# Designing an antibody Fv against a PIN domain-containing protein from unclassified Devosia

Target: MLGVDTNVLVRFFVRDDEDQFSQAERLIGGAGSGTLFISPIVMVELNWVLRRVYRYSRQEVMDVLQGMTEFRQFQLGKREMITEALSLASASGVDFSDALIALLDREAGCTATVTFDVRALRLEQMLAVGEALN

Starting Fv, numbered sequentially along each chain: VH: QVQLVESGGGVVQPGRSLRLSCAASGFDFSDYNMHWVRQAPGKGLEWVAIIWYDGSKKYYADSVKGRFTISRDNSKNTLHLQMNSLRAEDTAIYYCARSKRLSKPWFGKYSMGVWGQGTTVTVSS VL: QSVLTQPPSVSEAPRQRVTISCSGSSSYDGGFTVNWYQQFPGKAPKLLIYYNNAYISGVSDRFSGSKSGTSASLAISGLQSEDEAYYYCAAWDKSHKRLVFGGGTKLTVL

A model of the two together, with the target as the first chain:
């Protein structure tokens, strides 16, 4: 089983370099079920890179991340939590990474996750810093 | 409750025209690339055409190029196929098909996850 | 020439495993990337697998795909009588900007 770094996924999905795309495609397309490990950190990093570096729309990034849950080649670290985070992000319009932070904090026993991010407050798990100080 | 319903099939003479329609419901039509696929009696599947979600690109099978025109009206959630100069070999069931909602990954737009039940076109000579 | 070659038929006993091959060329997009469709007589096709082996919700995990070079395979394990159908591979020919279906394979469960 091999771990996959974010830049391999970027070459594969974006295809901004045909030579490296070809190598990434041979790796991913030829892989057996569950033979490629994807860290939750890689999922978060991919979300950021596609949004910030490649200017993908919010829905375009969500389509990519949802597609990754469908690849049988991938062994996703924290798969059930990743799937839940994608569902929350889609339903509430929050960022995938914020949804995943909230779920990880809940798993750790946190009653809420404090934030300054107004959009993230759409999640039930999120609490404004000002509200937490009261 | 995602649904595609084709209409406009029928029996026509060679050289005539038909216009097929596909009504879409239960999803955001403008997020998806759309296809027409046909199947002649007793034969396999034959891809006919694709149109991009925004109508910006259209591609056709060589067998229909210059005779068929794919179009869409996103305000009415409809896909169309204008079939001109029909030939006996165009006799088939015509399916409307929707891609997956993977607008950026290069492979998703060619993966037809939702299909209608088809409409029959018979070109009798 | 953009041809996807499938065997016209395959057969196997219940509970066994069968594979259906699809041979193409490097002219297809992604170095030969296939989708697999199932079709029962008188019914519309159904997408089983996209991008060689990606999961479709509601499709049994008894169906799996693989690829090596310009050859792809659909494997069906634990064969059941309800698996009897036609199976089609499909790929995008980037050079000619068209989707190509294989000729289809009829699966019989003996």
């Amino acid at each position: 089983m091999l771990g996959v770094d974010t830049n391999v996924l970027v070459r594969f999905f974006v295809r901004d370099d045909e030579d490296q795309f070809s190598q990434a495609e041979r790796l991913i397309g030829g892989a057996g079920s569950g033979t490629l490990f994807i860290s939750p950190i890689v999922m978060v990093e991919l979300n950021w890179v596609l949004r910030r570096v490649y200017r993908y729309s919010r829905q375009e990034v969500m389509d990519v991340l949802q597609g990754m849950t469908e690849f049988r080649q991938f062994q996703l670290g924290k798969r059930e939590m990743i799937t839940e985070a994608l569902s929350l992000a889609s339903a509430s319009g929050v960022d995938f990474s914020d949804a995943l932070i909230a779920l990880l904090d809940r798993e750790a026993g946190c009653t809420a996750t404090v934030t300054f991010d107004v959009r993230a407050l759409r999640l039930e798990q999120m609490l404004a810093v000002g509200e937490a100080l009261n | 409750q995602v649904q595609l319903v084709e209409s406009g099939g029928g029996v026509v003479q060679p050289g005539r025209s038909l216009r097929l329609s596909c009504a879409a419901s239960g999803f955001d039509f403008s997020d998806y690339n759309m296809h027409w696929v046909r199947q002649a009696p007793g034969k396999g599947l034959e891809w006919v055409a694709i149109i991009w979600y925004d109508g910006s690109k259209k591609y056709y099978a060589d067998s229909v190029k210059g005779r068929f025109t794919i179009s869409r009206d996103n305000s009415k959630n409809t896909l169309h196929l204008q079939m001109n100069s029909l030939r006996a070999e165009d006799t088939a069931i015509y399916y409307c098909a929707r891609s997956k909602r993977l607008s950026k990954p290069w492979f998703g737009k060619y993966s037809m996850g939702v299909w209608g039940q088809g409409t029959t076109v018979t070109v009798s000579s | 020439q953009s041809v996807l070659t499938q065997p016209p038929s395959v057969s196997e006993a219940p509970r066994q495993r069968v594979t259906i091959s699809c041979s193409g060329s490097s002219s297809y997009d992604g170095g030969f990337t296939v989708n697999w469709y199932q079709q029962f007589p008188g019914k519309a096709p159904k997408l089983l697998i996209y991008y060689n082996n990606a999961y479709i919700s509601g499709v049994s995990d008894r169906f799996s795909g693989s690829k090596s070079g310009t050859s792809a395979s659909l494997a069906i394990s634990g064969l059941q009588s309800e698996d009897e159908a036609y199976y089609y591979c499909a790929a995008w020919d980037k050079s000619h900007k068209r989707l190509v279906f294989g000729g289809g394979t009829k699966l019989t469960v003996l």

All structures and mutation effects here come from computational prediction, not measurement.

## Candidate 1

Q: Is VH tryptophan 106 to asparagine likely to harm binding?

A: Yes, it is predicted to be harmful. In CDR-H3, Trp106 packs against target Phe12, Arg15 and Phe21 and hydrogen-bonds to Phe12's backbone. Asparagine holds no steady contact, probably being too small for this aromatic patch. The starting design remains the current lead.

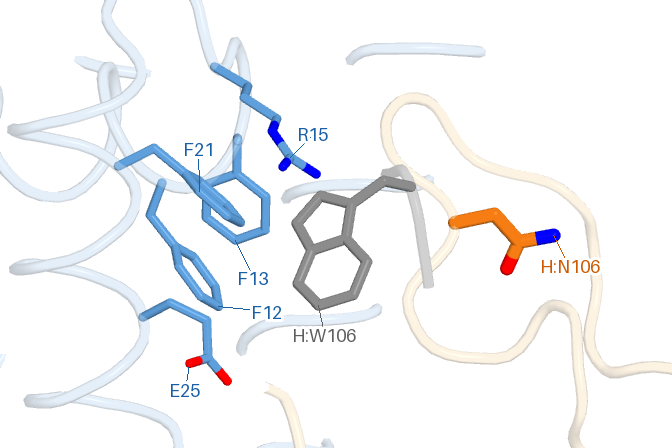
VH tryptophan 106 (old, gray) to asparagine (new, orange), with target Phe12, Arg15 and Phe21 (blue). Dashes in these pictures mark polar contacts in a single prediction; the text follows the consensus of the predictions, so the two can differ.

## Candidate 2

Q: Do VH serine 103 to alanine, VL tyrosine 50 to phenylalanine and VL tyrosine 51 to lysine compromise binding?

A: Yes, predicted binding suffers badly. Originally, framework Tyr50 hydrogen-bonds to target Glu70, CDR-L2's Tyr51 packs against target Phe12 and Phe71, and Ser103 grazes target Asp63. Losing Tyr50's hydroxyl or Tyr51's ring could matter, but no reliable pose emerges.

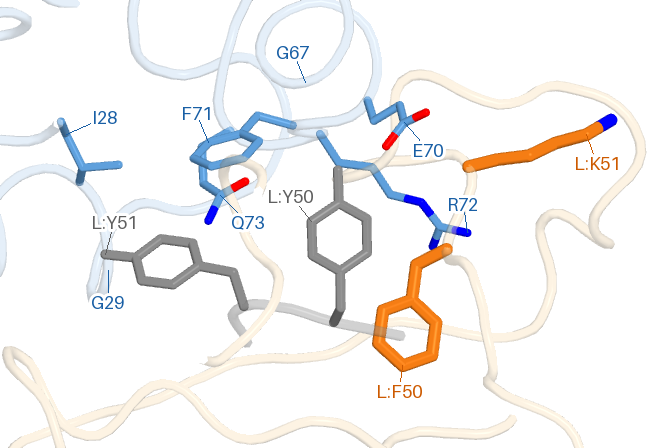
VL tyrosine 50 to phenylalanine and tyrosine 51 to lysine, overlaid on the earlier pose near target Glu70 and Phe71.

## Candidate 3

Q: With VH arginine 101 to glycine, VL tyrosine 50 to histidine and VL alanine 54 to leucine, is affinity lost or gained?

A: Predicted affinity falls. The original residues contact target Gln59, Glu70 and Phe71, respectively. The candidate's pose is uncertain, and no single mutation can be blamed.

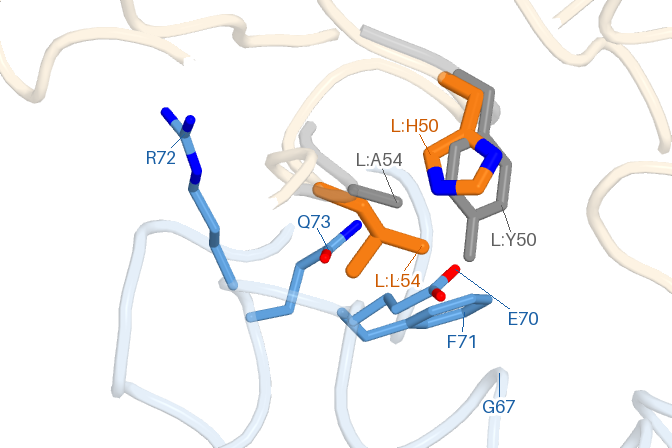
VL tyrosine 50 to histidine and alanine 54 to leucine, overlaid on the earlier pose near target Glu70 and Phe71.

## Candidate 4

Q: Does the Fv bind better with VL isoleucine 56 to valine?

A: Yes, much better in the prediction. Neither side chain at this CDR-L2 position steadily touches the target, so contacts do not explain the gain. This becomes the current lead.

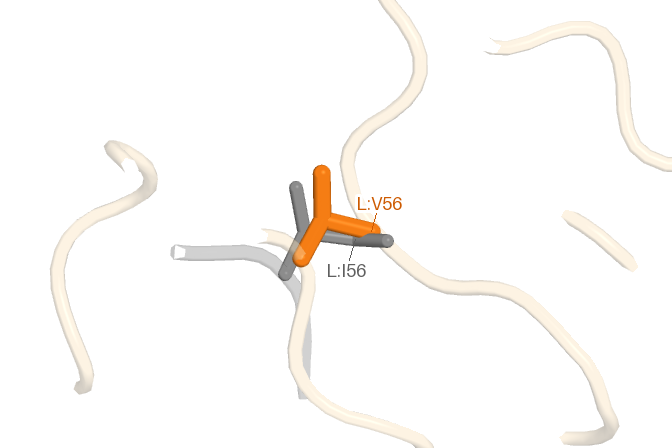
VL isoleucine 56 to valine, with no target residue close enough to draw.

## Candidate 5

Q: Are VH leucine 102 to serine, VH serine 103 to proline and VL tyrosine 55 to arginine likely to be harmful?

A: Yes, very harmful to predicted binding. Arg55 keeps the backbone hydrogen bond to target Glu70 but loses tyrosine's packing there. Ser102 and Pro103 make no steady contact. The pose shifts and VH Lys100 loses its Glu70 salt bridge, perhaps because CDR-H3 is reshaped.

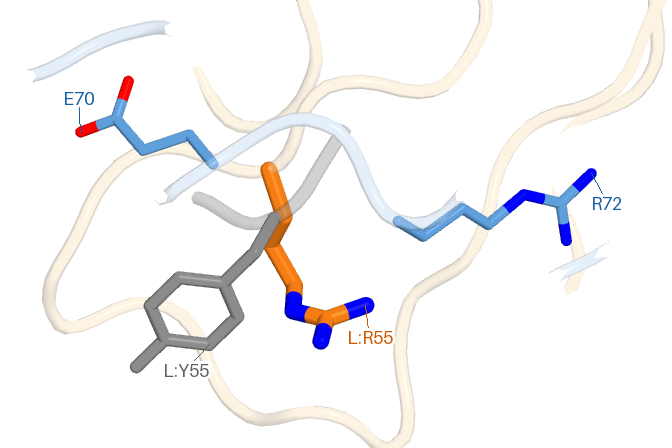
VL tyrosine 55 to arginine beside target Glu70 and Arg72.

## Candidate 6

Q: Does VH tryptophan 106 to asparagine compromise the current lead, which carries VL Val56?

A: Yes, the predicted loss is large. Asparagine again gives up tryptophan's hold on target Phe12, Arg15 and Phe21, and VL Asp29 loses its salt bridge to Arg15.

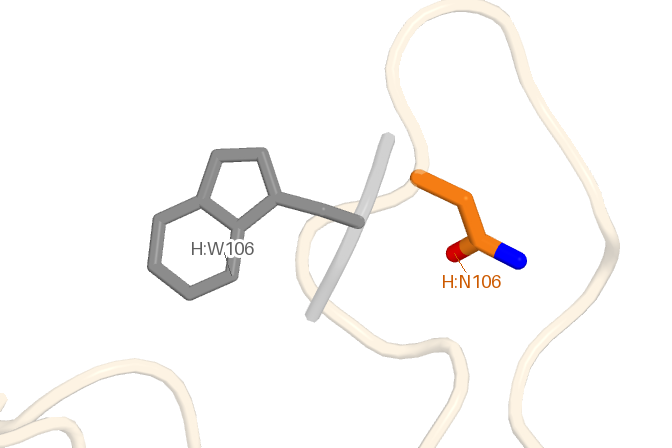
VH tryptophan 106 to asparagine, with the old binder overlaid on the new pose and no target residue within drawing range.

## Candidate 7

Q: Do VH aspartate 28 to threonine, VH proline 105 to valine and VL tyrosine 55 to arginine lower or raise affinity?

A: They raise predicted affinity. Pro105 packs against target Phe13, whereas Val105 meets Asp63 and Val64. The pose shifts, and VH Arg101 gains a salt bridge to target Glu70. Arg55 packs against target Arg72 despite their like charges, while CDR-H1 position 28 still has no steady contact. Credit cannot be divided, and all three enter the current lead.

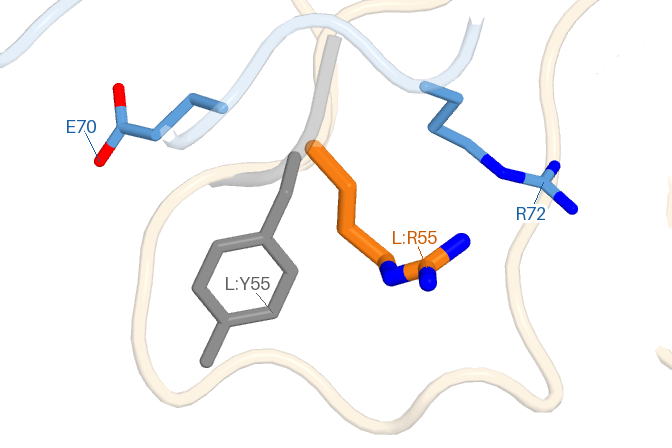
VL tyrosine 55 to arginine, with target Glu70 and Arg72.

## Candidate 8

Q: Does the Fv bind better with VH tryptophan 106 to tyrosine?

A: No, it is predicted to bind far worse. Tyrosine still packs against target Arg15 and Phe21 but loses both packing and hydrogen bonding with Phe12. Tryptophan's larger ring and its NH donor seem to matter.

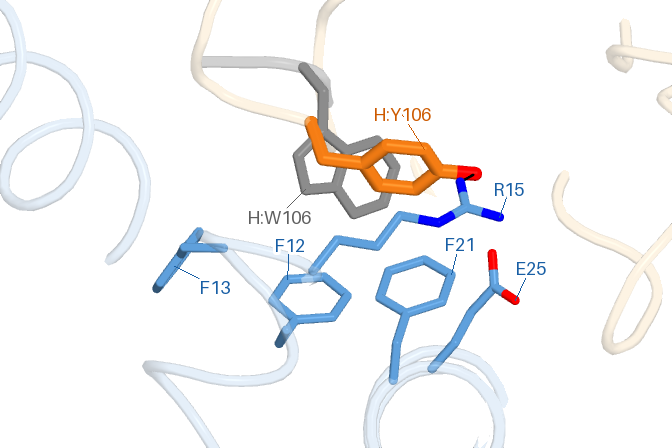
VH tryptophan 106 to tyrosine near target Phe12, Arg15 and Phe21.

## Candidate 9

Q: Is VH phenylalanine 107 to isoleucine likely to hurt binding?

A: Yes, a loss is predicted. Both CDR-H3 side chains touch target Phe13 and Phe71, but isoleucine trades Gly67 for Phe12. A flat ring may fit this aromatic cluster better than a branched chain.

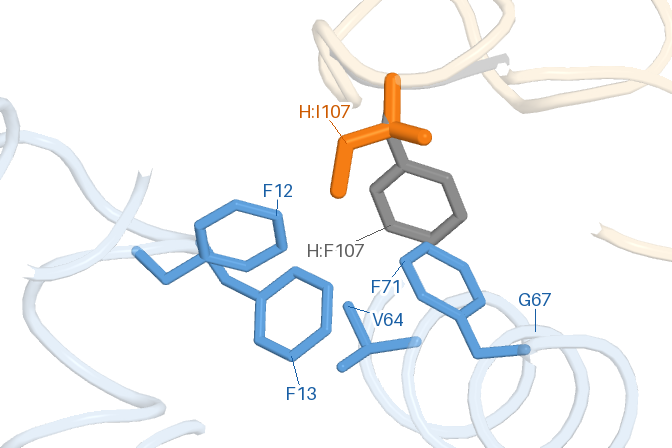
VH phenylalanine 107 to isoleucine among target Phe12, Phe13, Gly67 and Phe71.

## Candidate 10

Q: Does VL asparagine 53 to serine compromise binding?

A: No, predicted binding roughly matches the current lead, which is kept. Both polar residues hydrogen-bond to target Gln73, probably explaining the tolerance. Serine gains packing against target Arg72 as VL Arg55 loses it.

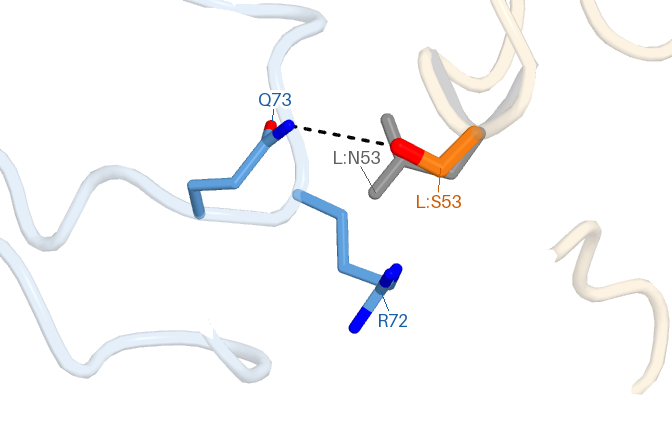
VL asparagine 53 to serine beside target Arg72 and Gln73.

## Candidate 11

Q: Is affinity lost or gained with VH leucine 102 to tyrosine, VH phenylalanine 107 to glutamine and VL tyrosine 51 to tryptophan?

A: Predicted affinity drops sharply. The pose shifts, Tyr102 lacks leucine's backbone hydrogen bond to target Asp63, and polar Gln107 only brushes target Phe12 and Phe13. Trp51 adds contacts with target Glu25 and Gln73. Lost packing at 107 is a plausible cause, though not isolated.

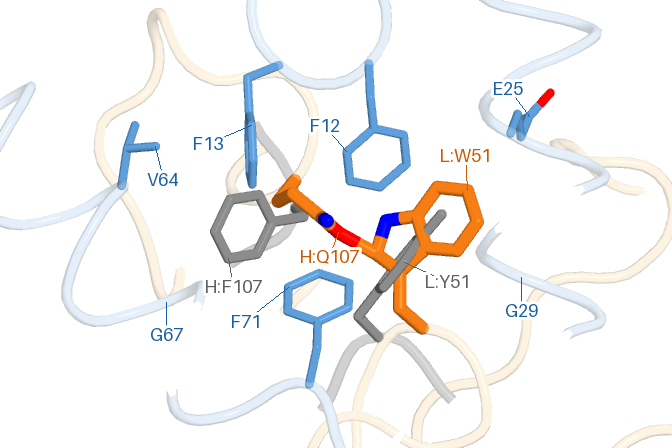
VL tyrosine 51 to tryptophan and VH phenylalanine 107 to glutamine near target Phe12, Phe13 and Phe71.

## Candidate 12

Q: Does VL tyrosine 50 to leucine make the Fv bind better?

A: No, predicted binding is much worse. Tyrosine packs against and hydrogen-bonds to target Glu70, which leucine scarcely reaches. That carboxylate appears to favor a long side chain ending in a hydroxyl.

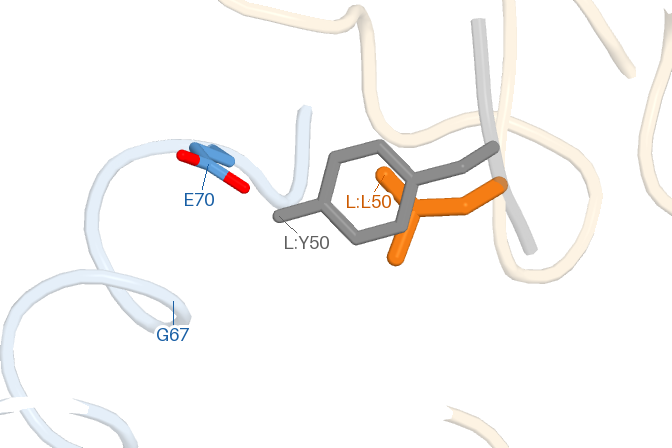
VL tyrosine 50 to leucine near target Gly67 and Glu70.

## Candidate 13

Q: Is VL glycine 30 to aspartate likely to be harmful?

A: No, it is likely neutral in the prediction. Glycine makes no steady contact, while aspartate links CDR-L1 to target Arg15 through a salt bridge. Shedding water may cost what the pairing gains. The current lead stays.

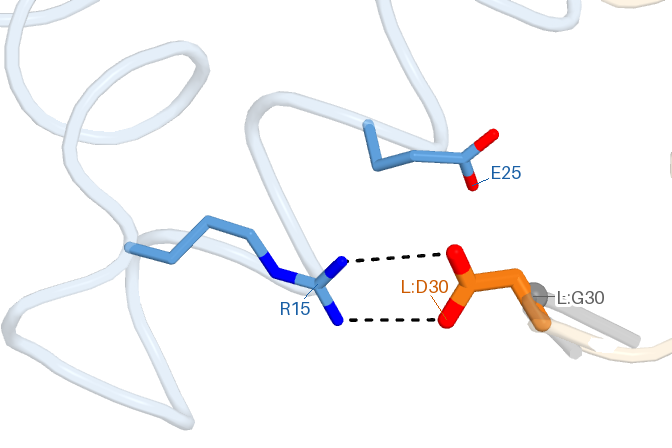
VL glycine 30 to aspartate near target Arg15 and Glu25.

## Candidate 14

Q: Do VH serine 103 to glutamate, VH valine 105 to proline and VL arginine 55 to tyrosine compromise binding?

A: Yes, predicted binding weakens. The pose shifts, Pro105 returns to target Phe13, Tyr55 packs against target Glu70 again, and VH Arg101 loses its Glu70 salt bridge. This undoes part of candidate 7, but Glu103, though without steady contact, could also contribute.

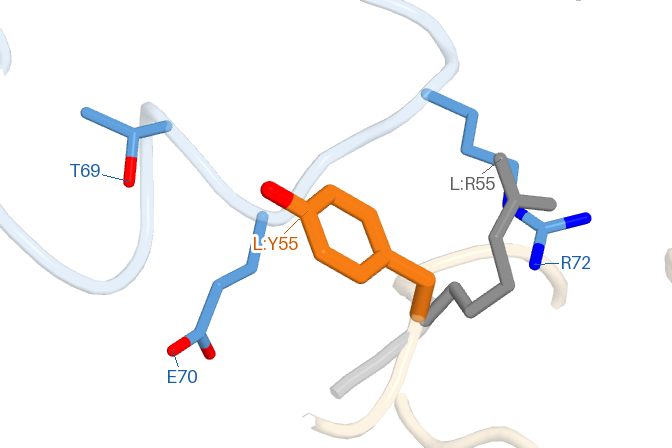
VL arginine 55 to tyrosine beside target Glu70 and Arg72.

## Candidate 15

Q: Do VH tryptophan 106 to tyrosine, VH phenylalanine 107 to isoleucine and VL tyrosine 51 to arginine cost or add affinity?

A: They cost a great deal of predicted affinity, and no dependable pose results. All three original rings pack against the target's phenylalanines, and each VH mutation already fares worse alone.

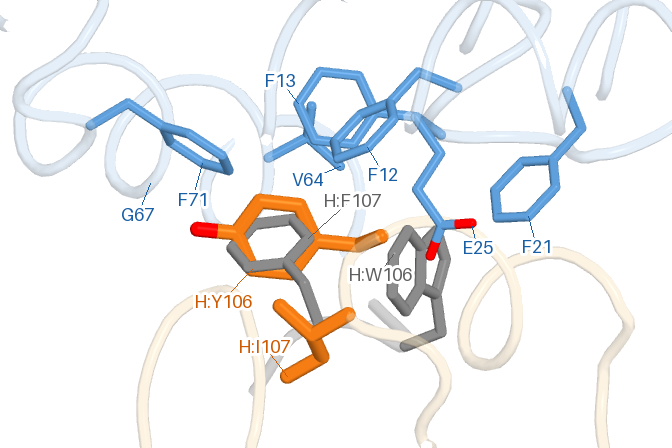
VH tryptophan 106 to tyrosine and phenylalanine 107 to isoleucine near target Phe12, Phe13, Phe21 and Phe71.

## What the predictions favor

Candidate 7 is best overall, carrying VH Thr28 and Val105 with VL Arg55 and Val56. Its interface is confidently modelled, and its predicted binding far exceeds the starting design's.

Final Fv: VH: QVQLVESGGGVVQPGRSLRLSCAASGFTFSDYNMHWVRQAPGKGLEWVAIIWYDGSKKYYADSVKGRFTISRDNSKNTLHLQMNSLRAEDTAIYYCARSKRLSKVWFGKYSMGVWGQGTTVTVSS VL: QSVLTQPPSVSEAPRQRVTISCSGSSSYDGGFTVNWYQQFPGKAPKLLIYYNNARVSGVSDRFSGSKSGTSASLAISGLQSEDEAYYYCAAWDKSHKRLVFGGGTKLTVL

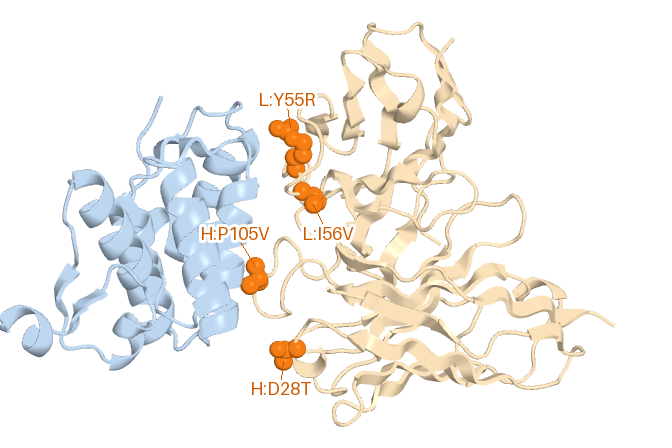
The final complex, with the target pale blue, the binder pale orange and mutated side chains as orange spheres.

The predictions favor aromatic rings against target Phe12, Phe13, Phe21 and Phe71: tryptophan at VH 106, phenylalanine at VH 107 and, on evidence from combined mutations only, tyrosine at VL 51. Target Glu70 suits a hydrogen bond from VL Tyr50 and positive charge from VH Lys100 and Arg101, though those salt bridges are not tested alone.

VL Val56 is favored for unexplained reasons, while support for VH Val105 and VL Arg55 comes only from combinations. VL 53 accepts asparagine or serine, and an added salt bridge to target Arg15 brings no clear benefit. Above all, avoid shrinking the rings at VH 106, VH 107 and VL 50.